The target was a phosphopantetheine-binding protein from the Rhizobium/Agrobacterium group.

Target sequence: GYVAPEGAVEETLAAIWADLLRVERVGRHDNFFELGGHSLLAVRAVNRLASVFTIDVTLRSLFERPIMTDQAAYIEARLAISVAPSQGHREIEI

Starting antibody Fv, numbered sequentially along each of its heavy and light chains: VH: QVQLVQSGAEVKKPGSSVKVSCKASGGSIRYYIISWVRQAPGQGLEWMGGIVPLYGRTNYAQKFQGRVTITADESTSTAYMELSSLRSEDTAVYYCARQNFRYSLTPFDYWGRGTLVTVSS VL: DIQMTQSPSTLSASVGDRVTITCRASEGSSNLVAWYQQKPGKAPKLLIYKASTLQSGVPSRFSGSRSGTEFTLTISSLQPDDFATYYCQQYLFNLSTFGGGTKVEIK

In silico complex, binder last:
Amino acid sequence: GYVAPEGAVEETLAAIWADLLRVERVGRHDNFFELGGHSLLAVRAVNRLASVFTIDVTLRSLFERPIMTDQAAYIEARLAISVAPSQGHREIEI
Amino acid sequence: QVQLVQSGAEVKKPGSSVKVSCKASGGSIRYYIISWVRQAPGQGLEWMGGIVPLYGRTNYAQKFQGRVTITADESTSTAYMELSSLRSEDTAVYYCARQNFRYSLTPFDYWGRGTLVTVSS
Amino acid sequence: DIQMTQSPSTLSASVGDRVTITCRASEGSSNLVAWYQQKPGKAPKLLIYKASTLQSGVPSRFSGSRSGTEFTLTISSLQPDDFATYYCQQYLFNLSTFGGGTKVEIK
């Protein structure tokens, strides 16, 4: 059954998927492809997630982790990596 | 109770930059999103961007990309917004606001009082 | 990015009137919409979040609803304290968009 997203990453991810898939809501255990996702929508999803969260999101990540909570965990792990877009960080001098 | 205390009003000349501070009293900013929202006289609210200190990540509205820099200093619990190449159209009140993200994403339930920045020749 | 088109821009009303303000999202179906009240010289005050959840301390005459991409703020019986400007907002993780605002004026 439906289990509501928990935390901001899941809530944002769920909102993005719901928009792209044209469904009323996306729960923690929903599968992107079982909700009507396909390869073109998957490309759009990862591009939008990368833009919103300002991280790299690979197409492979979505195929390997199609369950919403699993994709959210992938996003959280990427957010924790310290390589960020140049606009958001002070430059490190090397 | 957390309060967001902003720096005082500023008068700037066109072409210069302004840096506004936003200090969270009574708490850390590490586990929050700190956003900057401006409002020109008689106009609506515009989200400029925000920072997530936990991750060291920023995001900016397209309109301000390239002119705005948002930073945070966790040791002083202070976020900063710097807007460069100022124009008269940048005259506005600049607010900081806080968004919780750990347990549930909140909208902006805590706001600073605003900082008036006036750009005049 | 999502655009939030808020209407009307100005609304004249009398005390006791039912007031309805709408925001239309340019895309899809997120419940992450908030409503704010702002009075002159003050920061915005949160009224509604997640489209329909009333913020603590906000009078029950305020309510929010959603139908597809249309979000509505309703004041069931306008009070003198409610003459203000109202804004909708879509809020995501470190990404937000505000509507253009609705000024509610005394008729």
């Amino acid at each position: 059954g439906y289990v509501a997203p928990e935390g901001a990453v899941e809530e944002t991810l769920a909102a993005i998927w719901a928009d792209l898939l044209r469904v009323e809501r996306v729960g923690r255990h929903d599968n992107f492809f079982e909700l009507g996702g396909h390869s073109l929508l998957a490309v759009r999803a990862v591009n939008r997630l990368a833009s919103v969260f300002t991280i790299d999101v690979t197409l492979r990540s979505l195929f390997e982790r199609p369950i919403m909570t699993d994709q959210a965990a992938y996003i959280e792990a990427r957010l924790a990596i310290s390589v960020a877009p140049s606009q958001g960080h002070r430059e490190i001098e090397i | 109770q957390v309060q967001l205390v902003q720096s005082g009003a500023e008068v700037k000349k066109p072409g210069s930059s302004v840096k506004v501070s936003c200090k969270a009293s009574g708490g850390s900013i590490r586990y929050y999103i700190i956003s900057w929202v401006r409002q020109a006289p008689g106009q609506g609210l515009e989200w400029m961007g925000g920072i997530v200190p936990l991750y060291g990540r920023t995001n900016y509205a397209q309109k301000f990309q390239g002119r705005v820099t948002i930073t945070a200093d966790e040791s002083t619990s202070t976020a900063y917004m710097e807007l460069s190449s100022l124009r008269s159209e940048d005259t506005a009140v600049y607010y900081c606001a806080r968004q919780n993200f750990r347990y549930s994403l909140t909208p902006f339930d805590y706001w600073g009082r605003g900082t008036l920045v006036t750009v005049s020749s | 990015d999502i655009q939030m088109t808020q209407s009307p821009s100005t609304l004249s009303a009398s005390v006791g009137d039912r007031v309805t303000i709408t925001c239309r999202a340019s895309e899809g179906s997120s419940n992450l919409v908030a409503w704010y009240q702002q009075k002159p010289g003050k920061a915005p005050k949160l009224l509604i979040y997640k489209a329909s959840t009333l913020q603590s301390g906000v009078p029950s005459r305020f309510s929010g609803s959603r139908s597809g991409t249309e979000f509505t703020l309703t004041i069931s019986s306008l009070q003198p304290d409610d003459f203000a400007t109202y804004y909708c907002q879509q809020y995501l993780f470190n990404l937000s968009t505000f509507g253009g605002g609705t000024k509610v004026e005394i008729k």

All structures and effects on binding described here were computed, and none has been tested experimentally.

The first step made heavy N59W in CDR-H2, where the asparagine rested against target Thr54. The central finding was that this mutation greatly weakened the predicted interaction. The tryptophan kept the contact and added a hydrogen bond to the same threonine, but the antibody shifted and heavy Tyr55 lost target Ala80. The bulky ring probably could not fit without disturbing its neighbours, and the starting design remained the incumbent.

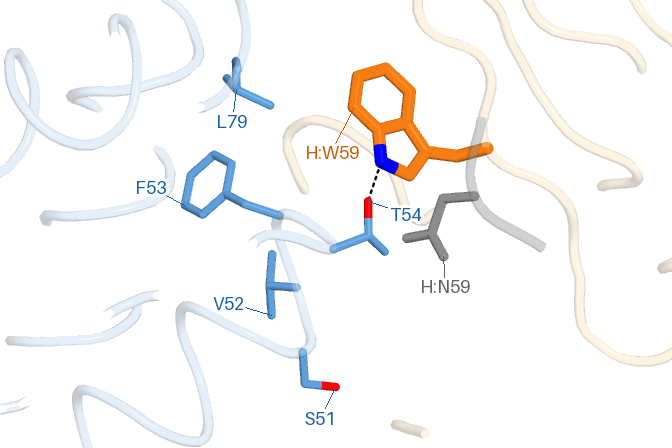
Heavy N59W is shown near target Phe53, Thr54 and Leu79, with the old side chain gray, the new one orange and the target residues blue. The close-ups each come from a single predicted structure, whose polar contacts are dashed; the discussion ignores those that don't recur across predictions.

Heavy L105M altered a CDR-H3 leucine that lay against target Ala8 and hydrogen-bonded through its backbone to target Glu11. The mutation made predicted binding stronger and was carried forward. Methionine preserved both contacts and also leaned on the glutamate, suggesting that its flexible side chain followed the helix surface more closely.

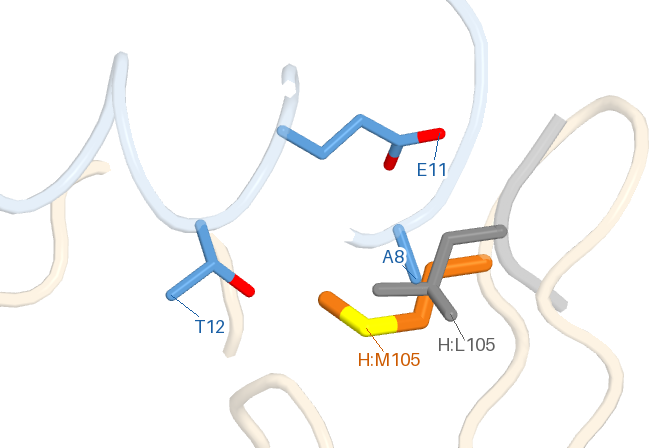
Heavy L105M is shown beside target Ala8, Glu11 and Thr12.

The next step combined heavy R30H with light G28R and L32I. The heavy arginine had no lasting target contact, the glycine backbone bonded to target Asp19 and Arg48, and the leucine grazed target Glu11 and Ala15. In this variant, the modelled interaction was weakened. The pose moved, and although light Ile32 sat more firmly against its partners, light Arg28 met target Asp19 without the backbone bonds. Heavy His30 stayed clear of the target. Losing glycine's backbone freedom may have mattered, but no mutation was isolated.

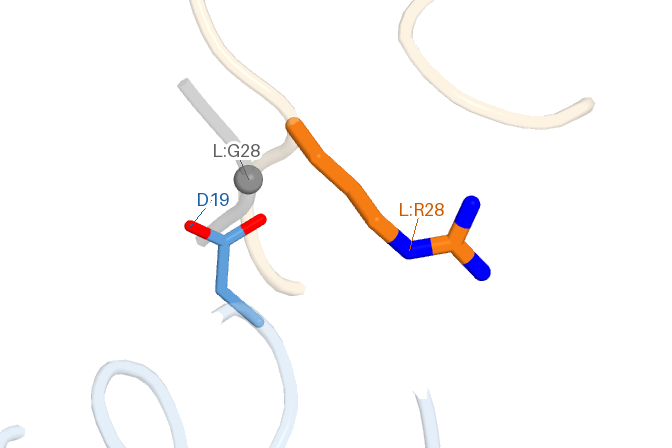
Light G28R is shown with target Asp19.

Heavy N59D was then tried with light E27R and L92I, replacing, respectively, a contact with target Thr54, a salt bridge to target Arg48 and a contact with target Thr12. In short, predicted binding was worse. Light Ile92 additionally reached target Ile16 and Val52, but heavy Asp59 loosened and light Arg27 disengaged. In the altered pose, heavy Arg57 also traded its bonds to the target backbone at Thr54, Arg78 and Leu79 for others. Both this rearrangement and the charge reversal opposite target Arg48 were plausible costs.

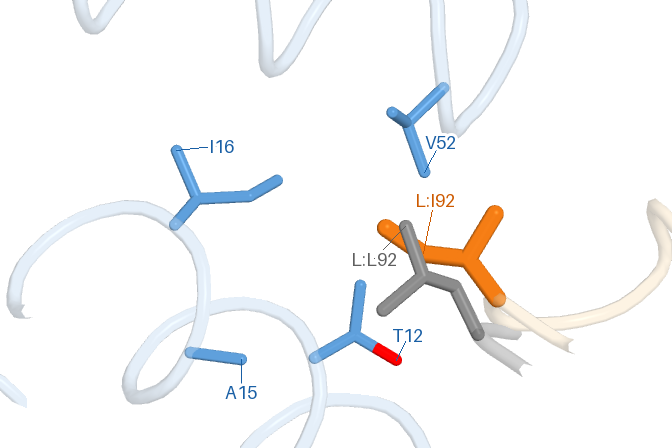
Light L92I is shown among target Thr12, Ala15, Ile16 and Val52.

Heavy L54N and Y55T came with light S30I. The leucine made no consistent contact, the tyrosine covered target Leu79 and Ala80, and the serine met target Ala15. Set against the incumbent, this variant was predicted to be a much weaker binder. Light Ile30 kept the serine's contact and heavy Asn54 brushed target Ala80, but heavy Thr55 no longer reached target Leu79, to which heavy Arg57 also lost its bond as the pose changed. Threonine may have been too short to stand in for the ring.

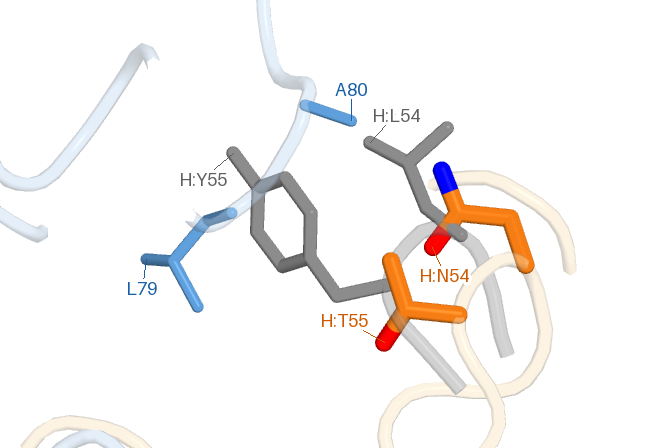
Heavy Y55T and L54N are shown near target Leu79 and Ala80, with the old binder superimposed on the new pose.

The following step introduced heavy S28F and Y103G with light F93W. The serine lay outside the interface, and the tyrosine shared a backbone hydrogen bond with target Gly7. The phenylalanine, in CDR-L3, contacted target Val9, Thr12, Phe53 and Leu79 and bonded through its backbone to the threonine. For this variant, the computed affinity improved, and all three mutations were kept.

In a shifted pose, light Trp93 gave up target Thr12 and spanned target Ala8, Val9, Val52, Phe53 and Leu79. Heavy Gly103 took over a backbone bond to target Ala8 from heavy Phe101, while heavy Phe28 remained out of contact. The larger ring may have filled the hydrophobic patch better, and glycine may have let CDR-H3 settle, but their contributions could not be separated.

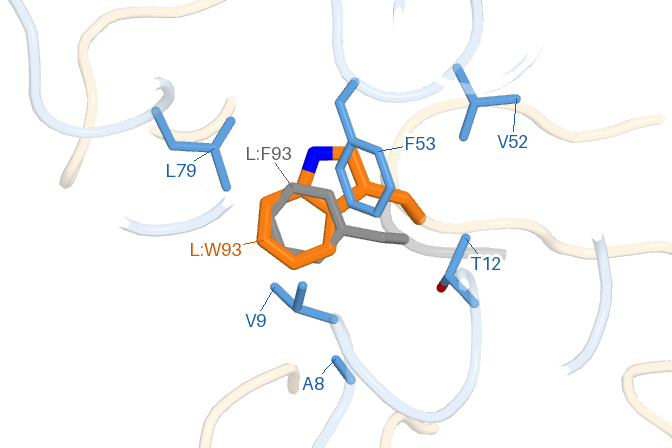
Light F93W is shown against target Ala8, Val9, Thr12, Val52, Phe53 and Leu79.

Heavy Y55F and R57Y were combined with light S30G. The tyrosine lay over target Leu79 and Ala80, and the serine against target Ala15. The arginine bonded to the target backbone at Thr54, Arg78, Leu79 and Ile81. The main result was a greatly weakened predicted interaction. Heavy Phe55 kept the ring contacts, but heavy Tyr57 retained only the bonds to target Arg78 and Leu79, and light Gly30 hardly reached the target. A hydroxyl probably could not bridge backbone carbonyls as widely as a guanidinium group, although the other mutations may have contributed.

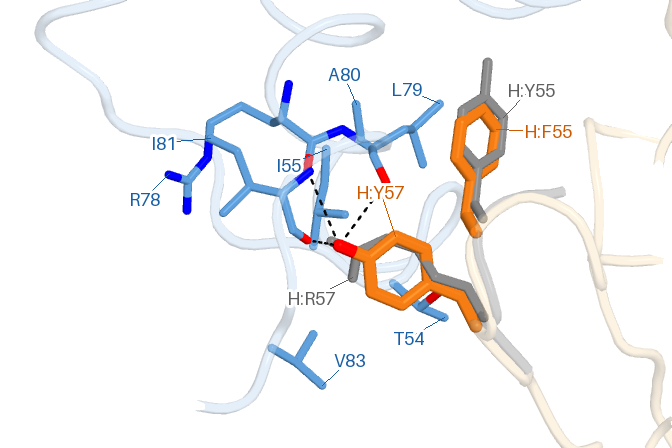
Heavy R57Y and Y55F are shown with target Thr54, Ile55, Arg78, Leu79 and Ala80.

Heavy G103Y and M105L, with light W93F, restored three starting residues. The glycine and methionine had engaged target Ala8, the methionine also bonding to target Glu11, and the tryptophan had covered the hydrophobic patch. These reversions made predicted binding much weaker. The pose moved, heavy Tyr103 bonded to target Gly7 again, and light Phe93 missed target Val9 and Val52, while heavy Leu105 kept the methionine's contacts. Only heavy Phe28 distinguished this variant from the start, so that residue alone was unlikely to explain the earlier gain.

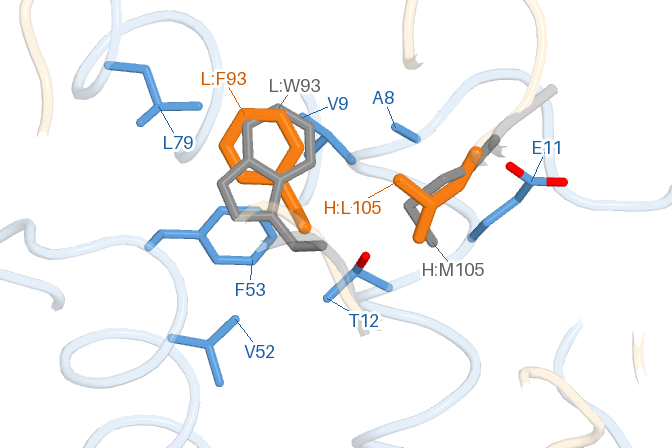
Light W93F and heavy M105L are shown near target Ala8, Val9, Glu11, Val52 and Phe53.

Next came heavy T58F with light G28L and L95I. The threonine skimmed target Thr54, the glycine backbone bonded to target Asp19, and the leucine rested on target Val52. In this variant, the computed interaction was weakened. Heavy Phe58 and light Ile95 made only glancing contacts, and light Leu28 lost the backbone bond. Arginine at that position had lost it too, which suggested, without proving, that glycine suited this part of CDR-L1.

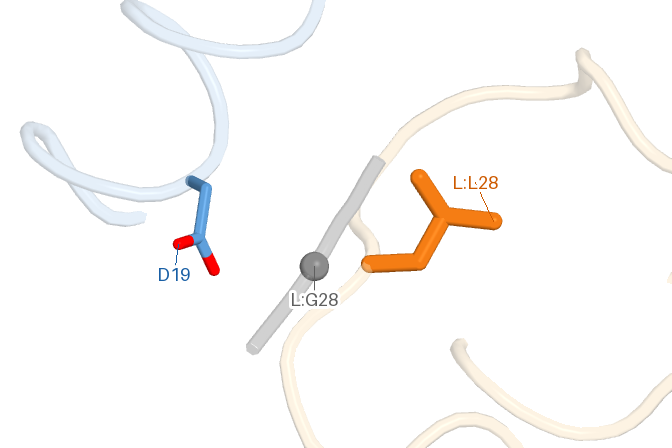
Light G28L is shown beside target Asp19.

Heavy F101Y and M105I were tried with light S29G. The phenylalanine and serine lightly touched target Ala8 and Ala15, respectively, while the methionine met target Ala8 and bonded through its backbone to target Glu11. Put briefly, predicted binding was better, and this variant became the incumbent. Heavy Ile105 added side-chain contact with the glutamate, light Gly29 formed a backbone bond to target Asp19, and heavy Tyr101 stayed peripheral. A snugger fit of the branched side chain or a more adaptable CDR-L1 could have explained the gain.

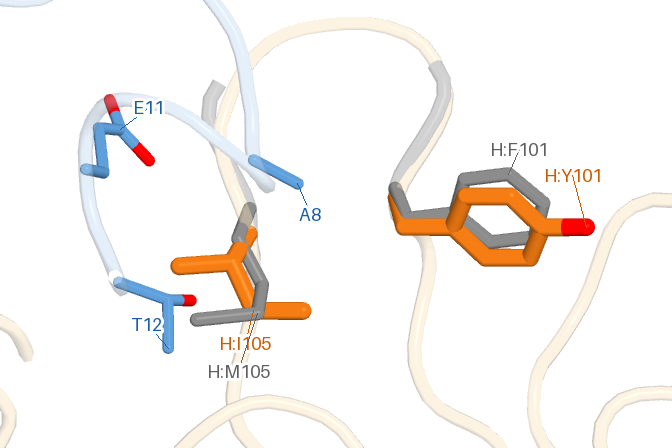
Heavy M105I and F101Y are shown with target Ala8, Glu11 and Thr12.

Heavy R57I, made alone, replaced the arginine that bonded to the target backbone at Thr54, Arg78 and Leu79 and lay along target Ile55, Leu79 and Ser82. Compared with the incumbent, the variant was a weaker binder in the model. Isoleucine made only faint contacts, and heavy Asn59 lost its packing against target Thr54. The position appeared to need arginine's reach and hydrogen-bond donors, which a short hydrophobic group could not supply.

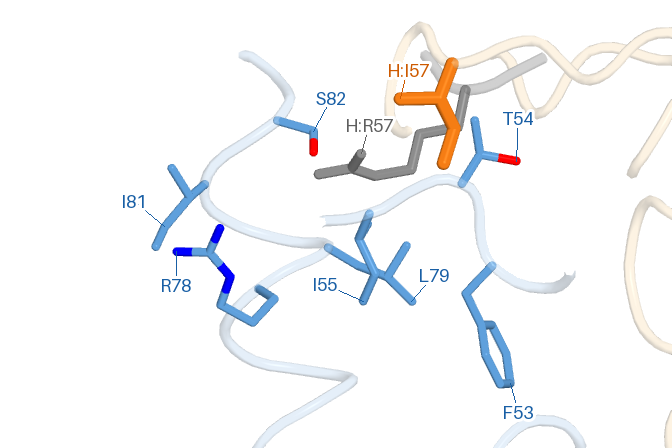
Heavy R57I is shown among target Thr54, Ile55, Arg78, Leu79 and Ser82.

Heavy G103K accompanied light L92A and L95N. The glycine shared a backbone bond with target Ala8, light Leu92 contacted target Thr12 and Val52, and light Leu95 grazed target Ser51 and Val52. For this variant, the expected affinity declined sharply. The complex could not be modelled reliably, so no contacts were available to explain the result.

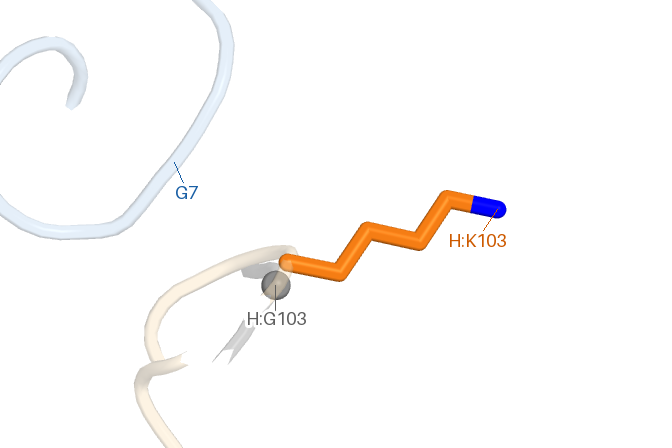
Heavy G103K is shown with target Gly7.

Another step joined heavy Y55Q and R57I to light G29H. The tyrosine covered target Leu79 and Ala80, the arginine bridged the target backbone, and the glycine bonded to target Asp19. The essential point was that these mutations greatly weakened the predicted interaction. After a change of pose, heavy Gln55 met target Ser82, heavy Ile57 met target Thr54, and light His29 lay against target Ala18, Asp19 and Arg22, all without the former hydrogen bonds. The loss exceeded that from heavy R57I alone, implying a further cost from one or both companions.

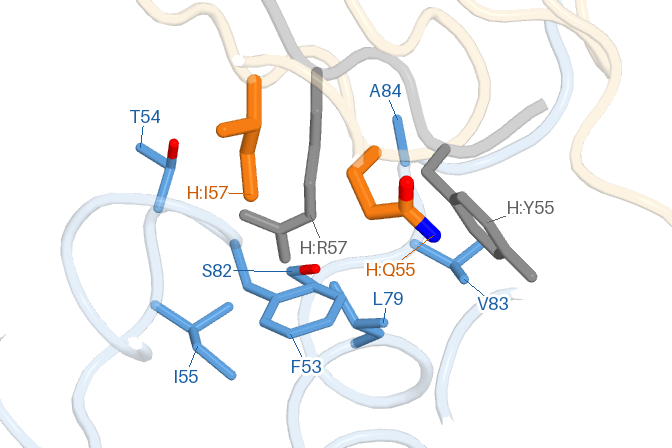
Heavy R57I and Y55Q are shown near target Thr54, Ile55, Leu79 and Ser82.

Heavy I105Y changed the isoleucine that sat against target Ala8 and Glu11 and bonded through its backbone to the latter. The mutation made modelled binding weaker. Tyrosine kept the packing and gained a hydrogen bond to target Thr12, but its backbone bond disappeared, as did the bonds from heavy Gly103 to target Ala8 and from heavy Ser104 to target Glu11. The ring was probably too large for the loop to stay seated as it had with leucine, methionine or isoleucine.

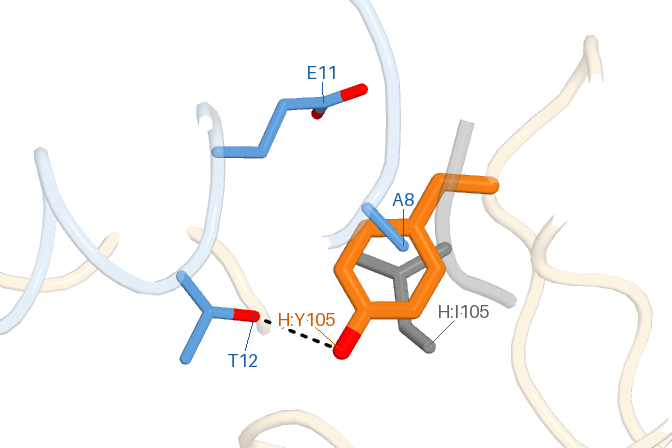
Heavy I105Y is shown against target Ala8, Glu11 and Thr12.

Light W93V replaced the tryptophan spanning target Ala8, Val9, Val52, Phe53 and Leu79. In this variant, the predicted interaction was greatly weakened. Valine engaged target Thr12 but lost target Val9, Val52 and Leu79, and as the antibody moved, heavy Tyr55 and Arg57 also lost contacts. This single mutation suggested that the indole both covered the patch and helped hold the heavy chain in position.

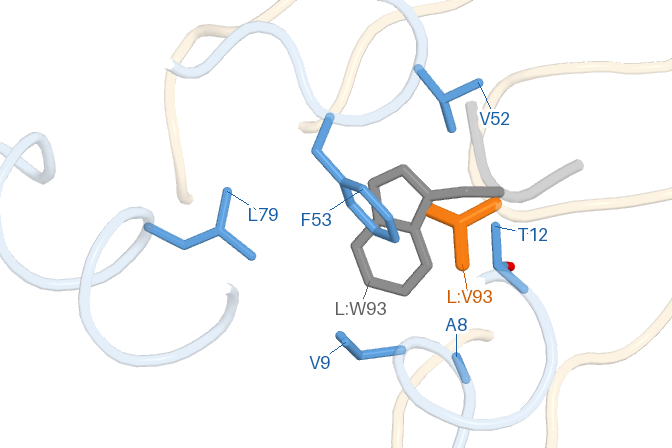
Light W93V is shown among target Ala8, Val9, Thr12, Val52, Phe53 and Leu79.

Heavy L54T was combined with light W93F and N94R. The tryptophan occupied the same patch, while the leucine and asparagine only brushed target Val83 and Val52, respectively. In sum, binding was predicted to be far worse. Light Arg94 formed hydrogen bonds to target Phe53 and Thr54, but light Phe93 touched only target Thr12 and Phe53, and heavy Thr54 made no lasting contact. The pose again moved at the expense of heavy Tyr55 and Arg57. The resemblance to light W93V pointed to the smaller ring, without excluding the other mutations.

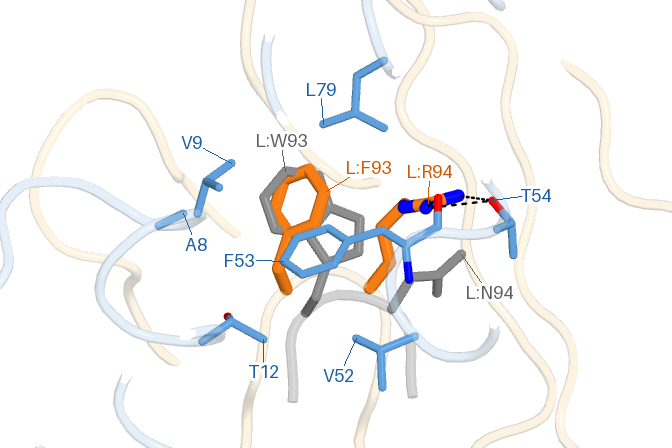
Light W93F and N94R are shown with target Thr12, Val52, Phe53, Thr54 and Leu79.

Light L32N altered a CDR-L1 leucine resting on target Ala15. Set against the incumbent, the variant was predicted to bind much more weakly. Asparagine exchanged that contact for a hydrogen bond to target Glu11, and in the displaced pose heavy Tyr55 lost target Ala80 while heavy Arg57 lost target Ile55 and Arg78. The new polar bond apparently favoured an orientation that suited the rest of the interface poorly.

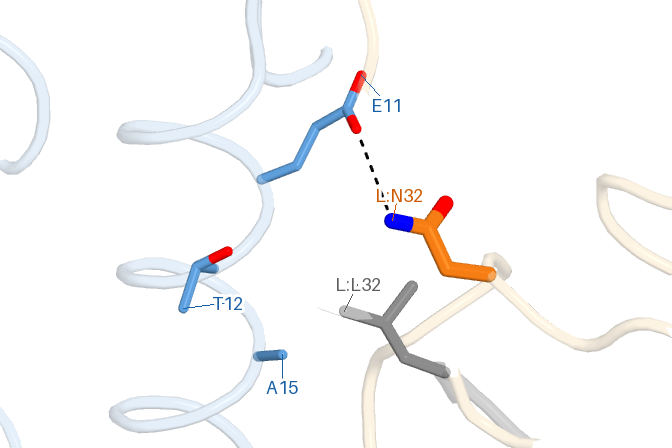
Light L32N is shown beside target Glu11, Thr12 and Ala15.

The best design overall carried heavy S28F, F101Y, Y103G and L105I with light S29G and F93W. It was predicted to bind far better than the starting antibody, and its interface was modelled with confidence.

Final sequence: VH: QVQLVQSGAEVKKPGSSVKVSCKASGGFIRYYIISWVRQAPGQGLEWMGGIVPLYGRTNYAQKFQGRVTITADESTSTAYMELSSLRSEDTAVYYCARQNYRGSITPFDYWGRGTLVTVSS VL: DIQMTQSPSTLSASVGDRVTITCRASEGGSNLVAWYQQKPGKAPKLLIYKASTLQSGVPSRFSGSRSGTEFTLTISSLQPDDFATYYCQQYLWNLSTFGGGTKVEIK

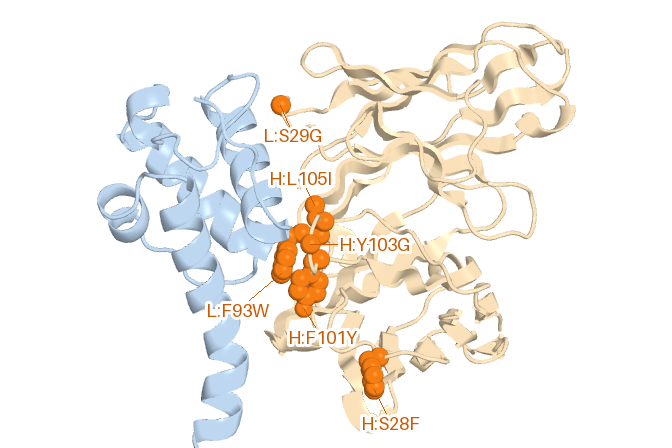
The whole final complex is shown with the target pale blue, the binder pale orange and the side chains that differ from the start as orange spheres.

Taken together, the predictions favoured a large aromatic side chain, light Trp93, on the hydrophobic patch of target Ala8, Val9, Val52, Phe53 and Leu79. Beside it they favoured a long hydrogen-bond donor, heavy Arg57, against the target backbone, and they preferred nonpolar light Leu32 against target Ala15. At target Ala8 and Glu11, the preferred arrangement was an aliphatic residue at heavy position 105, supported by hydrogen bonds from heavy Gly103 and Ser104 and a salt bridge from light Lys50. On the weaker evidence of combined mutations, they also favoured a ring at heavy position 55, glycines at light positions 28 and 29 near target Asp19, and acidic light Glu27 opposite target Arg48.

The predictions argued against shrinking light Trp93 or heavy Arg57, making light position 32 polar, and placing bulky rings at heavy positions 59 or 105. Several such mutations gained a local hydrogen bond yet lowered predicted binding, so a new contact appeared to be worth little when it cost established ones elsewhere.